The target is a GCN5-related N-acetyltransferase from an unclassified Moritella.

Target sequence: MSIRTIKETDWDAIMQIQSDAYASHLHEDLTVLKSKWTASPTSCFVFTNRDSRVLGYLLAHPWSGEQAPKLGEAVVIDTSYSEVYLHDLAISGDARGLGIARQLILHFIIAMQNFGCQRLLLTAVQDSASFWHLYGFSSLEHISVCPSYGQGAKLMVLTIQAHSKLHSK

Starting minibinder sequence: HLTEAERKEAIIKEFKELYEEYVKGADQDSKDLAREIISLASESEASIAQLYLELLMQIAKRLANQ

Backbone model:
Amino acid sequence: MSIRTIKETDWDAIMQIQSDAYASHLHEDLTVLKSKWTASPTSCFVFTNRDSRVLGYLLAHPWSGEQAPKLGEAVVIDTSYSEVYLHDLAISGDARGLGIARQLILHFIIAMQNFGCQRLLLTAVQDSASFWHLYGFSSLEHISVCPSYGQGAKLMVLTIQAHSKLHSK
Amino acid sequence: HLTEAERKEAIIKEFKELYEEYVKGADQDSKDLAREIISLASESEASIAQLYLELLMQIAKRLANQ
Repeated sequence: MSIRTIKETDWDAIMQIQSDAYASHLHEDLTVLKSKWTASPTSCFVFTNRDSRVLGYLLAHPWSGEQAPKLGEAVVIDTSYSEVYLHDLAISGDARGLGIARQLILHFIIAMQNFGCQRLLLTAVQDSASFWHLYGFSSLEHISVCPSYGQGAKLMVLTIQAHSKLHSK
Repeated sequence: HLTEAERKEAIIKEFKELYEEYVKGADQDSKDLAREIISLASESEASIAQLYLELLMQIAKRLANQ
């Protein structure tokens, strides 16, 4: 079982997982969803079993706005990694309870910290803010979220505290 | 001067001490997350293990402020 960056052949499985995991009003077309990966392949991951079956995915891309990106829009990306938006995280229904989401989230946070990212952002849907608090995210309570995310959605942020970097001497 | 094995062992020891402190009084979800962070750190190279330790400290600081 392993986490790796996404390759072209993963997209059929990714789209199936989205279809099973989200209500239909949250579904995004292949072109829109894949644009997050095309813009930022180093921040997008899959979790695979020993047979290379995709069991979960995480999509994230650089973003510098205080507002969440609108659902359904293709993203025009700033190449800076100082702020990264976690767009999507989903687990295959038959793979739940295996800690896959936790492993994807932790991998994402560490990978972005290793790239020098300063802030991670996400929109917590359907009162899932308490789940994200476990990982150190805080709600940005005074910032409105696009209605397309549904009722109760909150923009959340994790400010990555820079550890002392490996120094040039 | 530490070898890579010695650096990793020191980081894992620090994680275990931190883990014991944070599991006191923590809810089960917080304990499970801390256990997973420690597990991933022990499987990682020392530089990556240090990043996991920093994340665990940040999470613990945030929880202590609630």

All structures and binding outcomes described here were predicted by computer, and none was measured.

The first variant changed the starting binder with L55→P and Q66→K. L55, in helix 3, rested against the target's I109 and I110, while Q66, at the chain's end, had no steady partner. Predicted binding deteriorated sharply, and the starting design remained the parent, the best design so far. The variant could not be placed on the target with confidence. Proline lacks the backbone hydrogen that a helix relies on, so it may have distorted helix 3, though its effect was not separated from the lysine's.

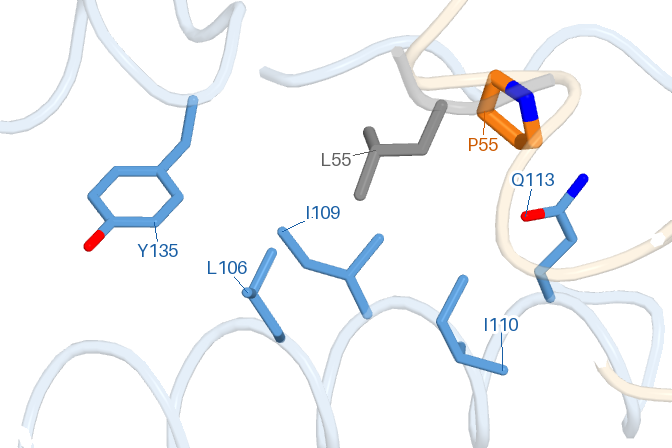
L55→P is laid onto the parent's pose near target I109 and I110, with the old side chain in gray, the new one in orange and target residues in blue. Dashes in these pictures mark polar contacts in a single prediction; a bond that most other predictions lack is treated as absent in the text.

Next came I48→N and E54→Q, both in helix 3. I48 grazed the target's I110 and N114, and E54 hydrogen-bonded to target Q113 and leaned on H163. Compared with the parent, this binder showed a large loss of predicted affinity. No reliable pose emerged. Asparagine may have removed useful hydrophobic bulk at position 48, but either mutation could have been responsible.

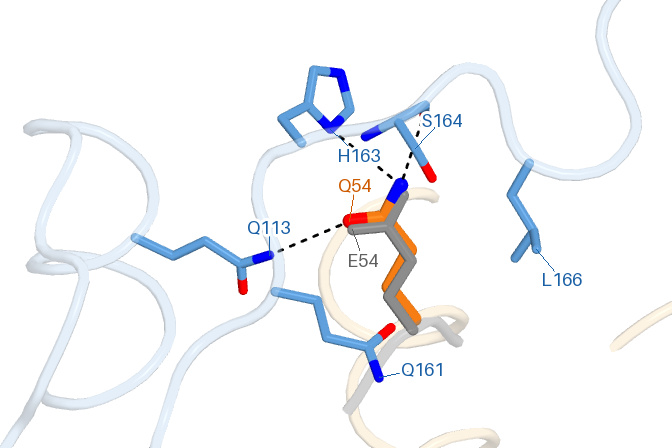
E54→Q is shown with target Q113, Q161 and H163.

E36→W was paired with Q50→Y. From helix 2, E36 lay against the target's R102 and L106, while Q50 in helix 3 only brushed target H163. The variant was predicted to bind far worse, and its placement was uncertain. One plausible cause is that a bulky, neutral ring replaced an acid well suited to the positive charge of R102, although the tyrosine may have contributed.

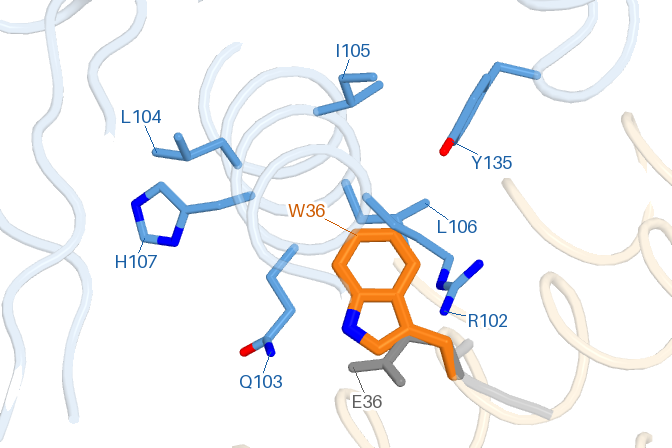
E36→W is laid onto the parent's pose beside target R102, Q103 and L106.

Q66→Y altered only the binder's terminal residue, which had no lasting contact with the target. Computed affinity stayed about level with the parent's, and the mutation was not kept. The tyrosine found no steady partner either, suggesting that an aromatic ring adds little this far out on the chain.

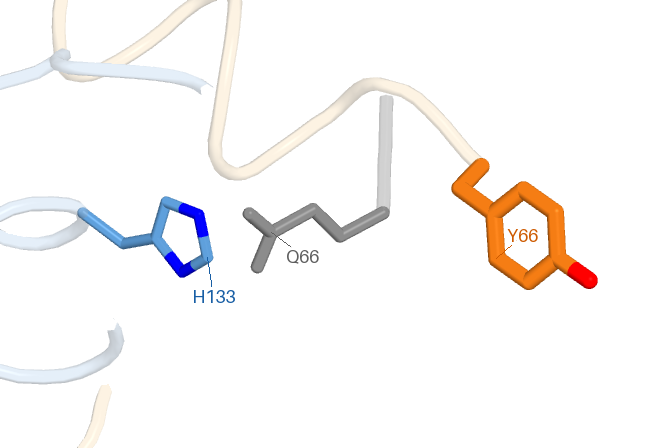
Q66→Y is shown with target H133.

Another variant combined L33→M with Q50→N. L33, in helix 2, nestled among the target's R102, L106, L134 and Y135, whereas Q50 just reached target H163. Modelled binding deteriorated greatly, leaving no trustworthy pose. Methionine is hydrophobic too, but longer and more flexible, so this site may depend on leucine's branched shape. The accompanying mutation leaves that unproven.

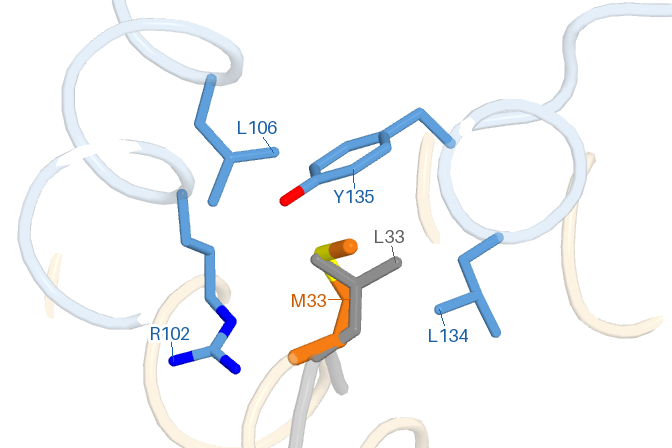
L33→M is shown among target R102, L106, L134 and Y135.

S44→K changed a serine in the loop between binder helices 2 and 3, where it made no steady target contact. Relative to the parent, the variant showed a steep loss of expected affinity. It had no dependable pose, and the contacts do not explain why. Serines often cap the start of a helix, so this one may support the binder's own fold.

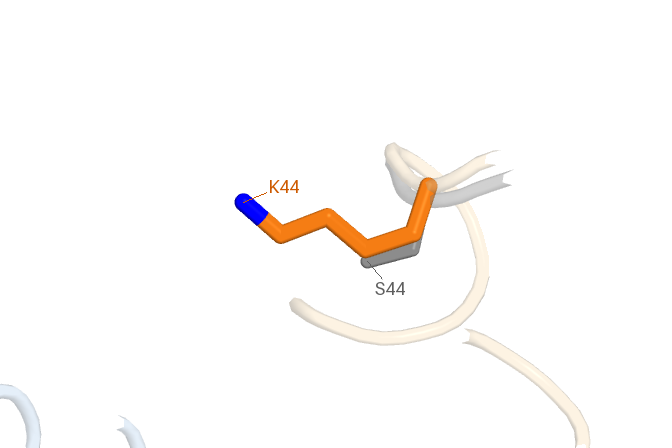
S44→K is shown with no target residue close enough to be drawn.

I37→M and L51→A followed. I37 in helix 2 touched the target's L106, and L51 in helix 3 lay across target I110, Q113 and N114. The variant was predicted to bind worse. M37 still met L106, but A51 reached only I110. Elsewhere, binder I48 settled against I110, and binder D29 lost target L134. Alanine probably covered too little of the target helix, though the methionine may share the blame.

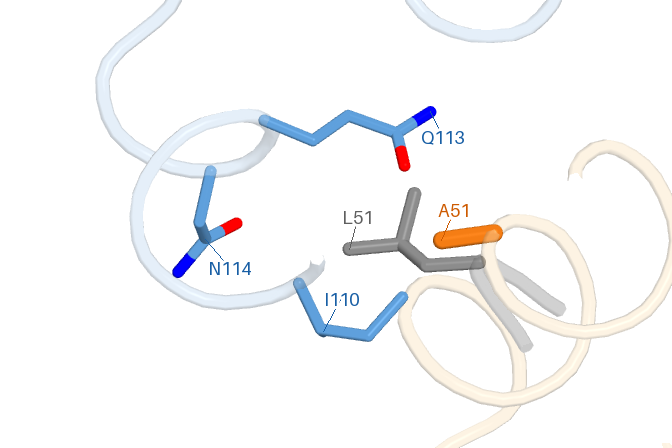
L51→A is shown facing target I110, Q113 and N114.

E54→N and M57→A both fell in helix 3. E54 had its hydrogen bond to target Q113 and its contact with H163, while M57 had no steady partner. Predicted affinity rose above the parent's, and this variant became the new parent. N54 stayed against H163 without the hydrogen bond, and A57 made no lasting contact, so the contacts offer no clear explanation. Smaller side chains, or the removal of a charge, may have eased the fit.

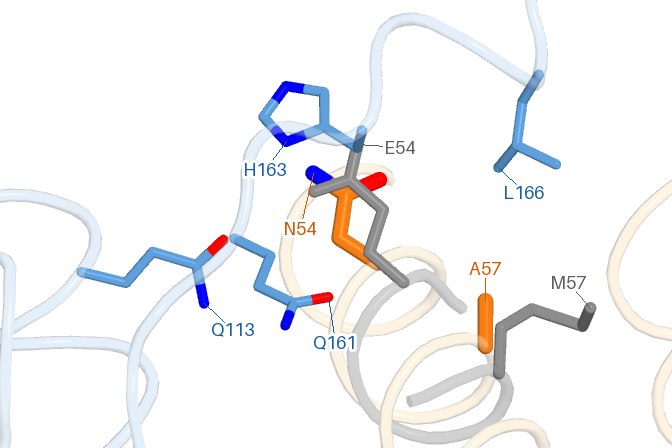
E54→N and M57→A are shown with target Q113, Q161, H163 and L166.

On that parent came E14→L and Y52→L. E14 in helix 1 skimmed the target's L166, and Y52 in helix 3 pressed on target I110. Computed binding deteriorated severely. L14 had no steady contact, while L52 still touched I110. Binder L51 traded target N114 for H163, and binder I59 lost target Y135. Those shifts hint that helix 3 sat differently, perhaps for want of the tyrosine's bulk, but neither mutation was tested alone.

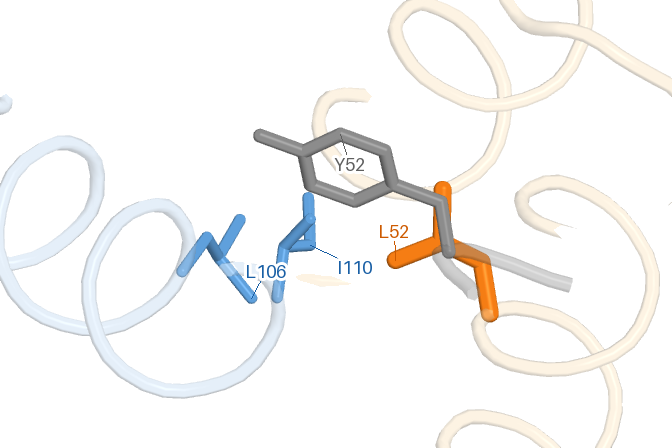
Y52→L is shown beside target L106 and I110.

L33→S was tried with L53→F. L33 occupied the patch formed by target R102, L106, L134 and Y135, and L53 in helix 3 had no regular target contact. Against the parent, the binder showed a large drop in predicted affinity. Its position on the target was unresolved. A small, polar serine would probably leave that mostly hydrophobic patch uncovered, which fits the earlier methionine variant in pointing to leucine here, although both carried a second mutation.

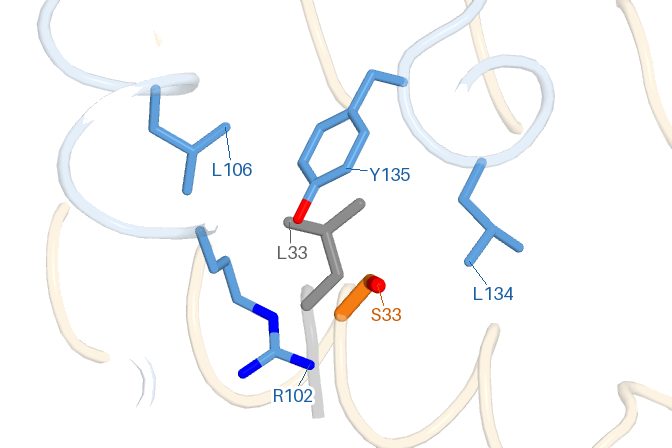
L33→S is shown with target R102, L106, L134 and Y135.

The next variant introduced D29→T and I59→T. D29 in helix 2 sat against the target's L134, and I59 in helix 3 against the neighboring Y135. It was expected to bind far worse, and no convincing complex was found. Threonine is a mediocre helix former and less hydrophobic than isoleucine, so the pair may have weakened the helices, their packing on this patch, or both.

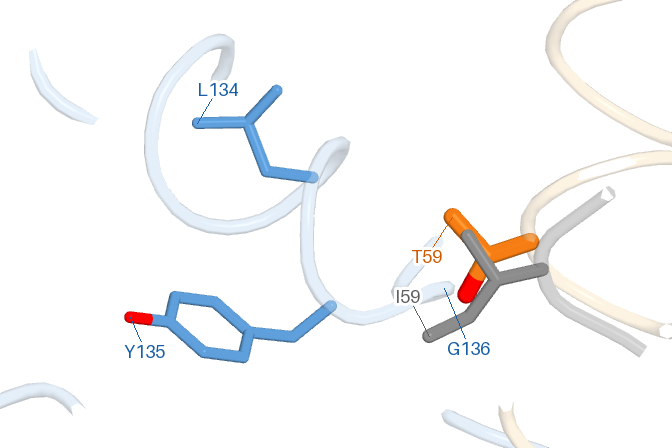
I59→T is shown near target L134, Y135 and G136.

Q50→M stood alone, at a helix 3 position that in this parent only glanced off the target's H167. Modelled affinity held roughly level, and the parent was retained. M50 lightly touched target S164, and binder Q58 gained a hydrogen bond to the backbone of target Q161. Position 50 appears peripheral, which casts some suspicion on the mutations that accompanied Q50→Y and Q50→N.

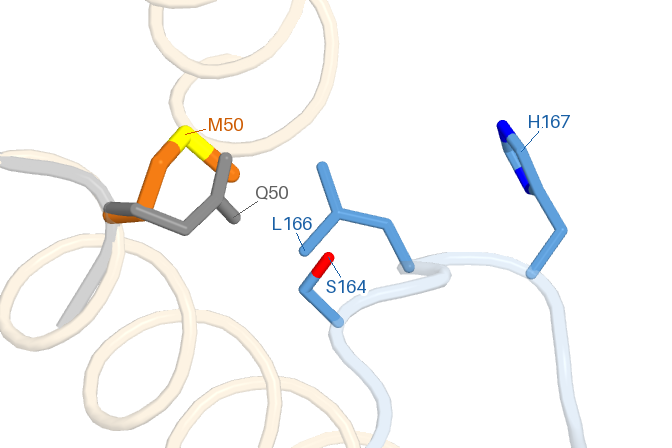
Q50→M is shown with target S164, L166 and H167.

L55→Y returned to the middle of helix 3, where the parent's leucine rested on target I109. Predicted binding improved greatly, and the variant became the parent. Y55 spanned the target's L106, I109 and I110 and hydrogen-bonded to the backbone of Y135. Binder Q58 also gained a bond to the backbone of target Q161, while binder D29 and I59 lost their contacts with target L134 and Y135.

Because this was a single mutation, the credit belongs to it. Tyrosine probably suits the site because its ring covers a broad hydrophobic surface while its hydroxyl can reach a polar backbone group beyond.

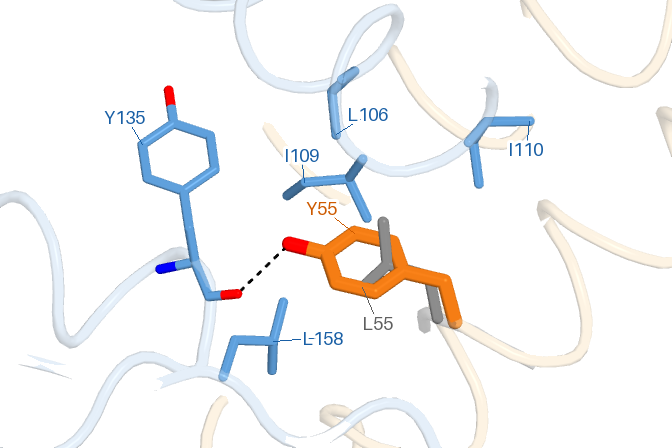
L55→Y is shown among target L106, I109, I110, Y135 and L158.

I37→F was then combined with Y55→K. I37 touched target L106, and Y55 bridged from target L106, I109 and I110 to the backbone of Y135. In comparison with the parent, this binder showed a heavy loss of computed affinity. It could not be reliably positioned. Lysine would bring a charge onto the hydrophobic surface that the ring had covered, and phenylalanine may also have crowded L106.

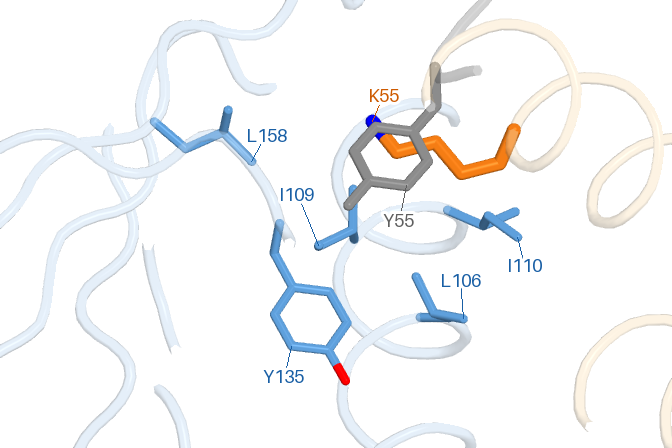
Y55→K is shown with target L106, I109, I110 and Y135.

L51→Q and R62→L lay toward opposite ends of helix 3. L51 covered target I110, Q113 and N114. R62 rested on target H133 and G136, hydrogen-bonding to the G136 backbone and to S138. The variant was predicted to bind much worse. Q51 kept I110 and N114 and hydrogen-bonded to the latter, but L62 scarcely reached G136. Binder D29 regained target L134, while binder Q58 lost its bond to target Q161. Losing arginine's reach and hydrogen bonds was probably costly, and a polar residue beside I110 may have added to the cost.

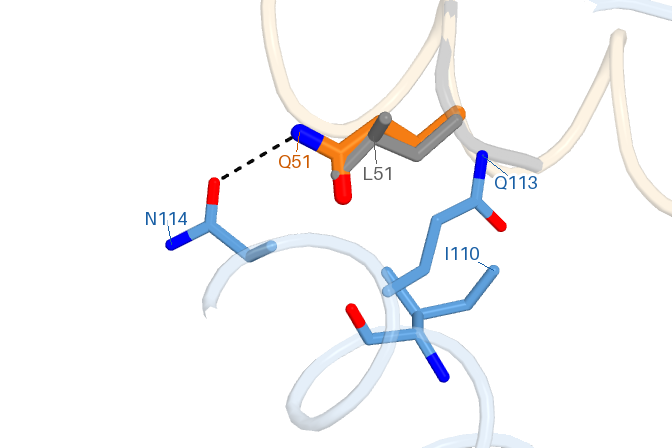
L51→Q is shown against target I110, Q113 and N114.

L51→N and Y52→E changed neighbors that both contacted the target's I110, with L51 also meeting Q113 and N114. Expected affinity sank far below the parent's, and no pose was credible. An amide and an acid are likely to be poor partners for an isoleucine, which offers neither a charge nor side-chain hydrogen bonds.

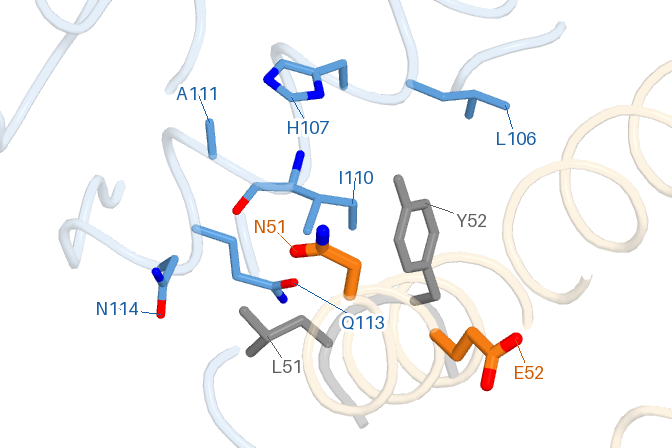
L51→N and Y52→E are laid onto the parent's pose near target I110, Q113 and N114.

L40→Q came with L63→A. L40 in helix 2 leaned on target L106, and L63 in helix 3 made faint contact with target L134. Binding deteriorated markedly in the prediction, and the arrangement of the complex was left uncertain. Both mutations removed hydrophobic surface, which may have loosened the packing around L106 or within the binder itself.

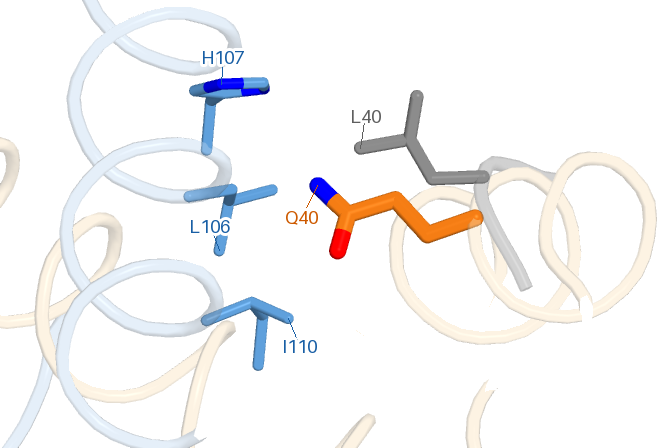
L40→Q is laid onto the parent's pose beside target L106, H107 and I110.

Y22→W was paired with L51→I. Y22 in helix 1 had no steady target contact, and L51 lay over target I110, Q113 and N114. Compared with the parent, the binder showed a loss of predicted affinity. I51 kept the same partners, and both W22 and binder L18 now touched target L166, so the contacts do not account for the decline. Isoleucine's branching next to the backbone may suit the helix less well, or tryptophan may have strained the fold.

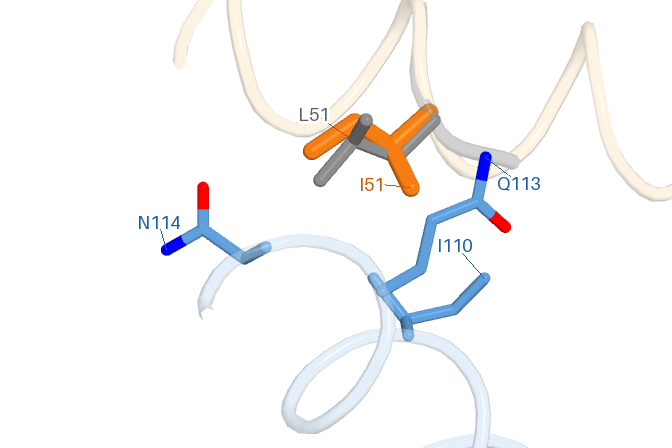
L51→I is shown with target I110, Q113 and N114.

F15→M was combined with Q58→V. F15 in helix 1 had no lasting target contact, while Q58 in helix 3 touched target Q161 and hydrogen-bonded to the backbones of T159 and Q161. The variant was predicted to bind better, and both mutations were kept. V58 sat against target I160, and M15 still had no steady partner. Binder E14 gained a hydrogen bond to target H163 and a contact with K165, and binder D29 regained target L134. Hydrophobic packing may have been worth more than glutamine's hydrogen bonds, or M15 may have let helix 1 shift toward the target.

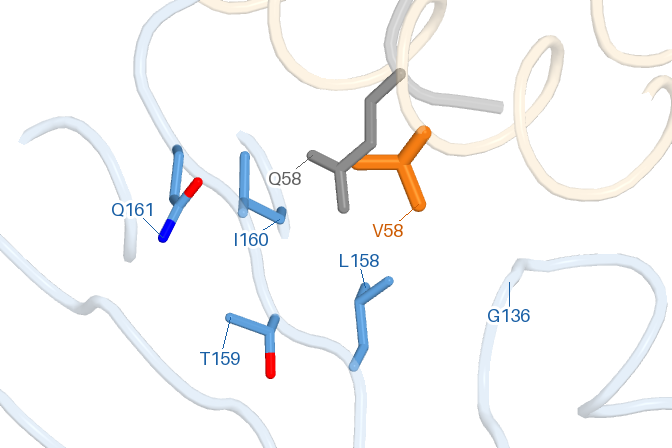
Q58→V is shown beside target T159, I160 and Q161.

That variant was the best overall, carrying F15→M, E54→N, L55→Y, M57→A and Q58→V. It was predicted to bind far better than the starting design, and its interface was modelled with confidence.

Final sequence: HLTEAERKEAIIKEMKELYEEYVKGADQDSKDLAREIISLASESEASIAQLYLNYLAVIAKRLANQ

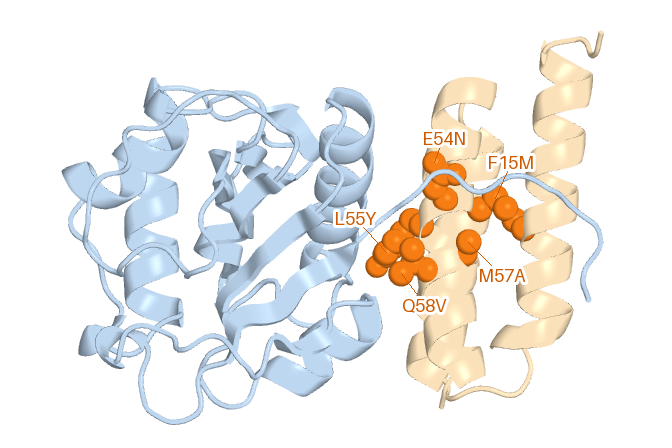
The whole final complex is shown with the target in pale blue, the binder in pale orange and the side chains that differ from the start as orange spheres.

The predictions favor a binder that lays two helices over the target's hydrophobic L106, I109, I110, L134 and Y135. The clearest preference is for tyrosine at binder position 55, which in the final complex touched target L106, I109, Y135 and L158 and hydrogen-bonded to the Y135 backbone. Around it, the favored binder keeps L33, I37 and L40 on target L106, L51 and Y52 on target I110, and I59 on target Y135. Evidence for these comes from paired mutations, but it suggests that shape matters as well as hydrophobicity.

At the rim, the predictions favor polar side chains with matching partners: binder E36 and E14 in salt bridges with target R102 and K165, and binder R62 reaching the target backbone around H133 and G136. Facing target I160 through H163, they favor the compact binder residues N54, A57 and V58, though none was tested alone. Binder positions 50 and 66 each tolerated a substitution without predicted benefit. The changes to avoid, by these predictions, are proline within helix 3, lysine in place of the binder's loop residue S44, and small, charged or strongly polar side chains over the target's hydrophobic center.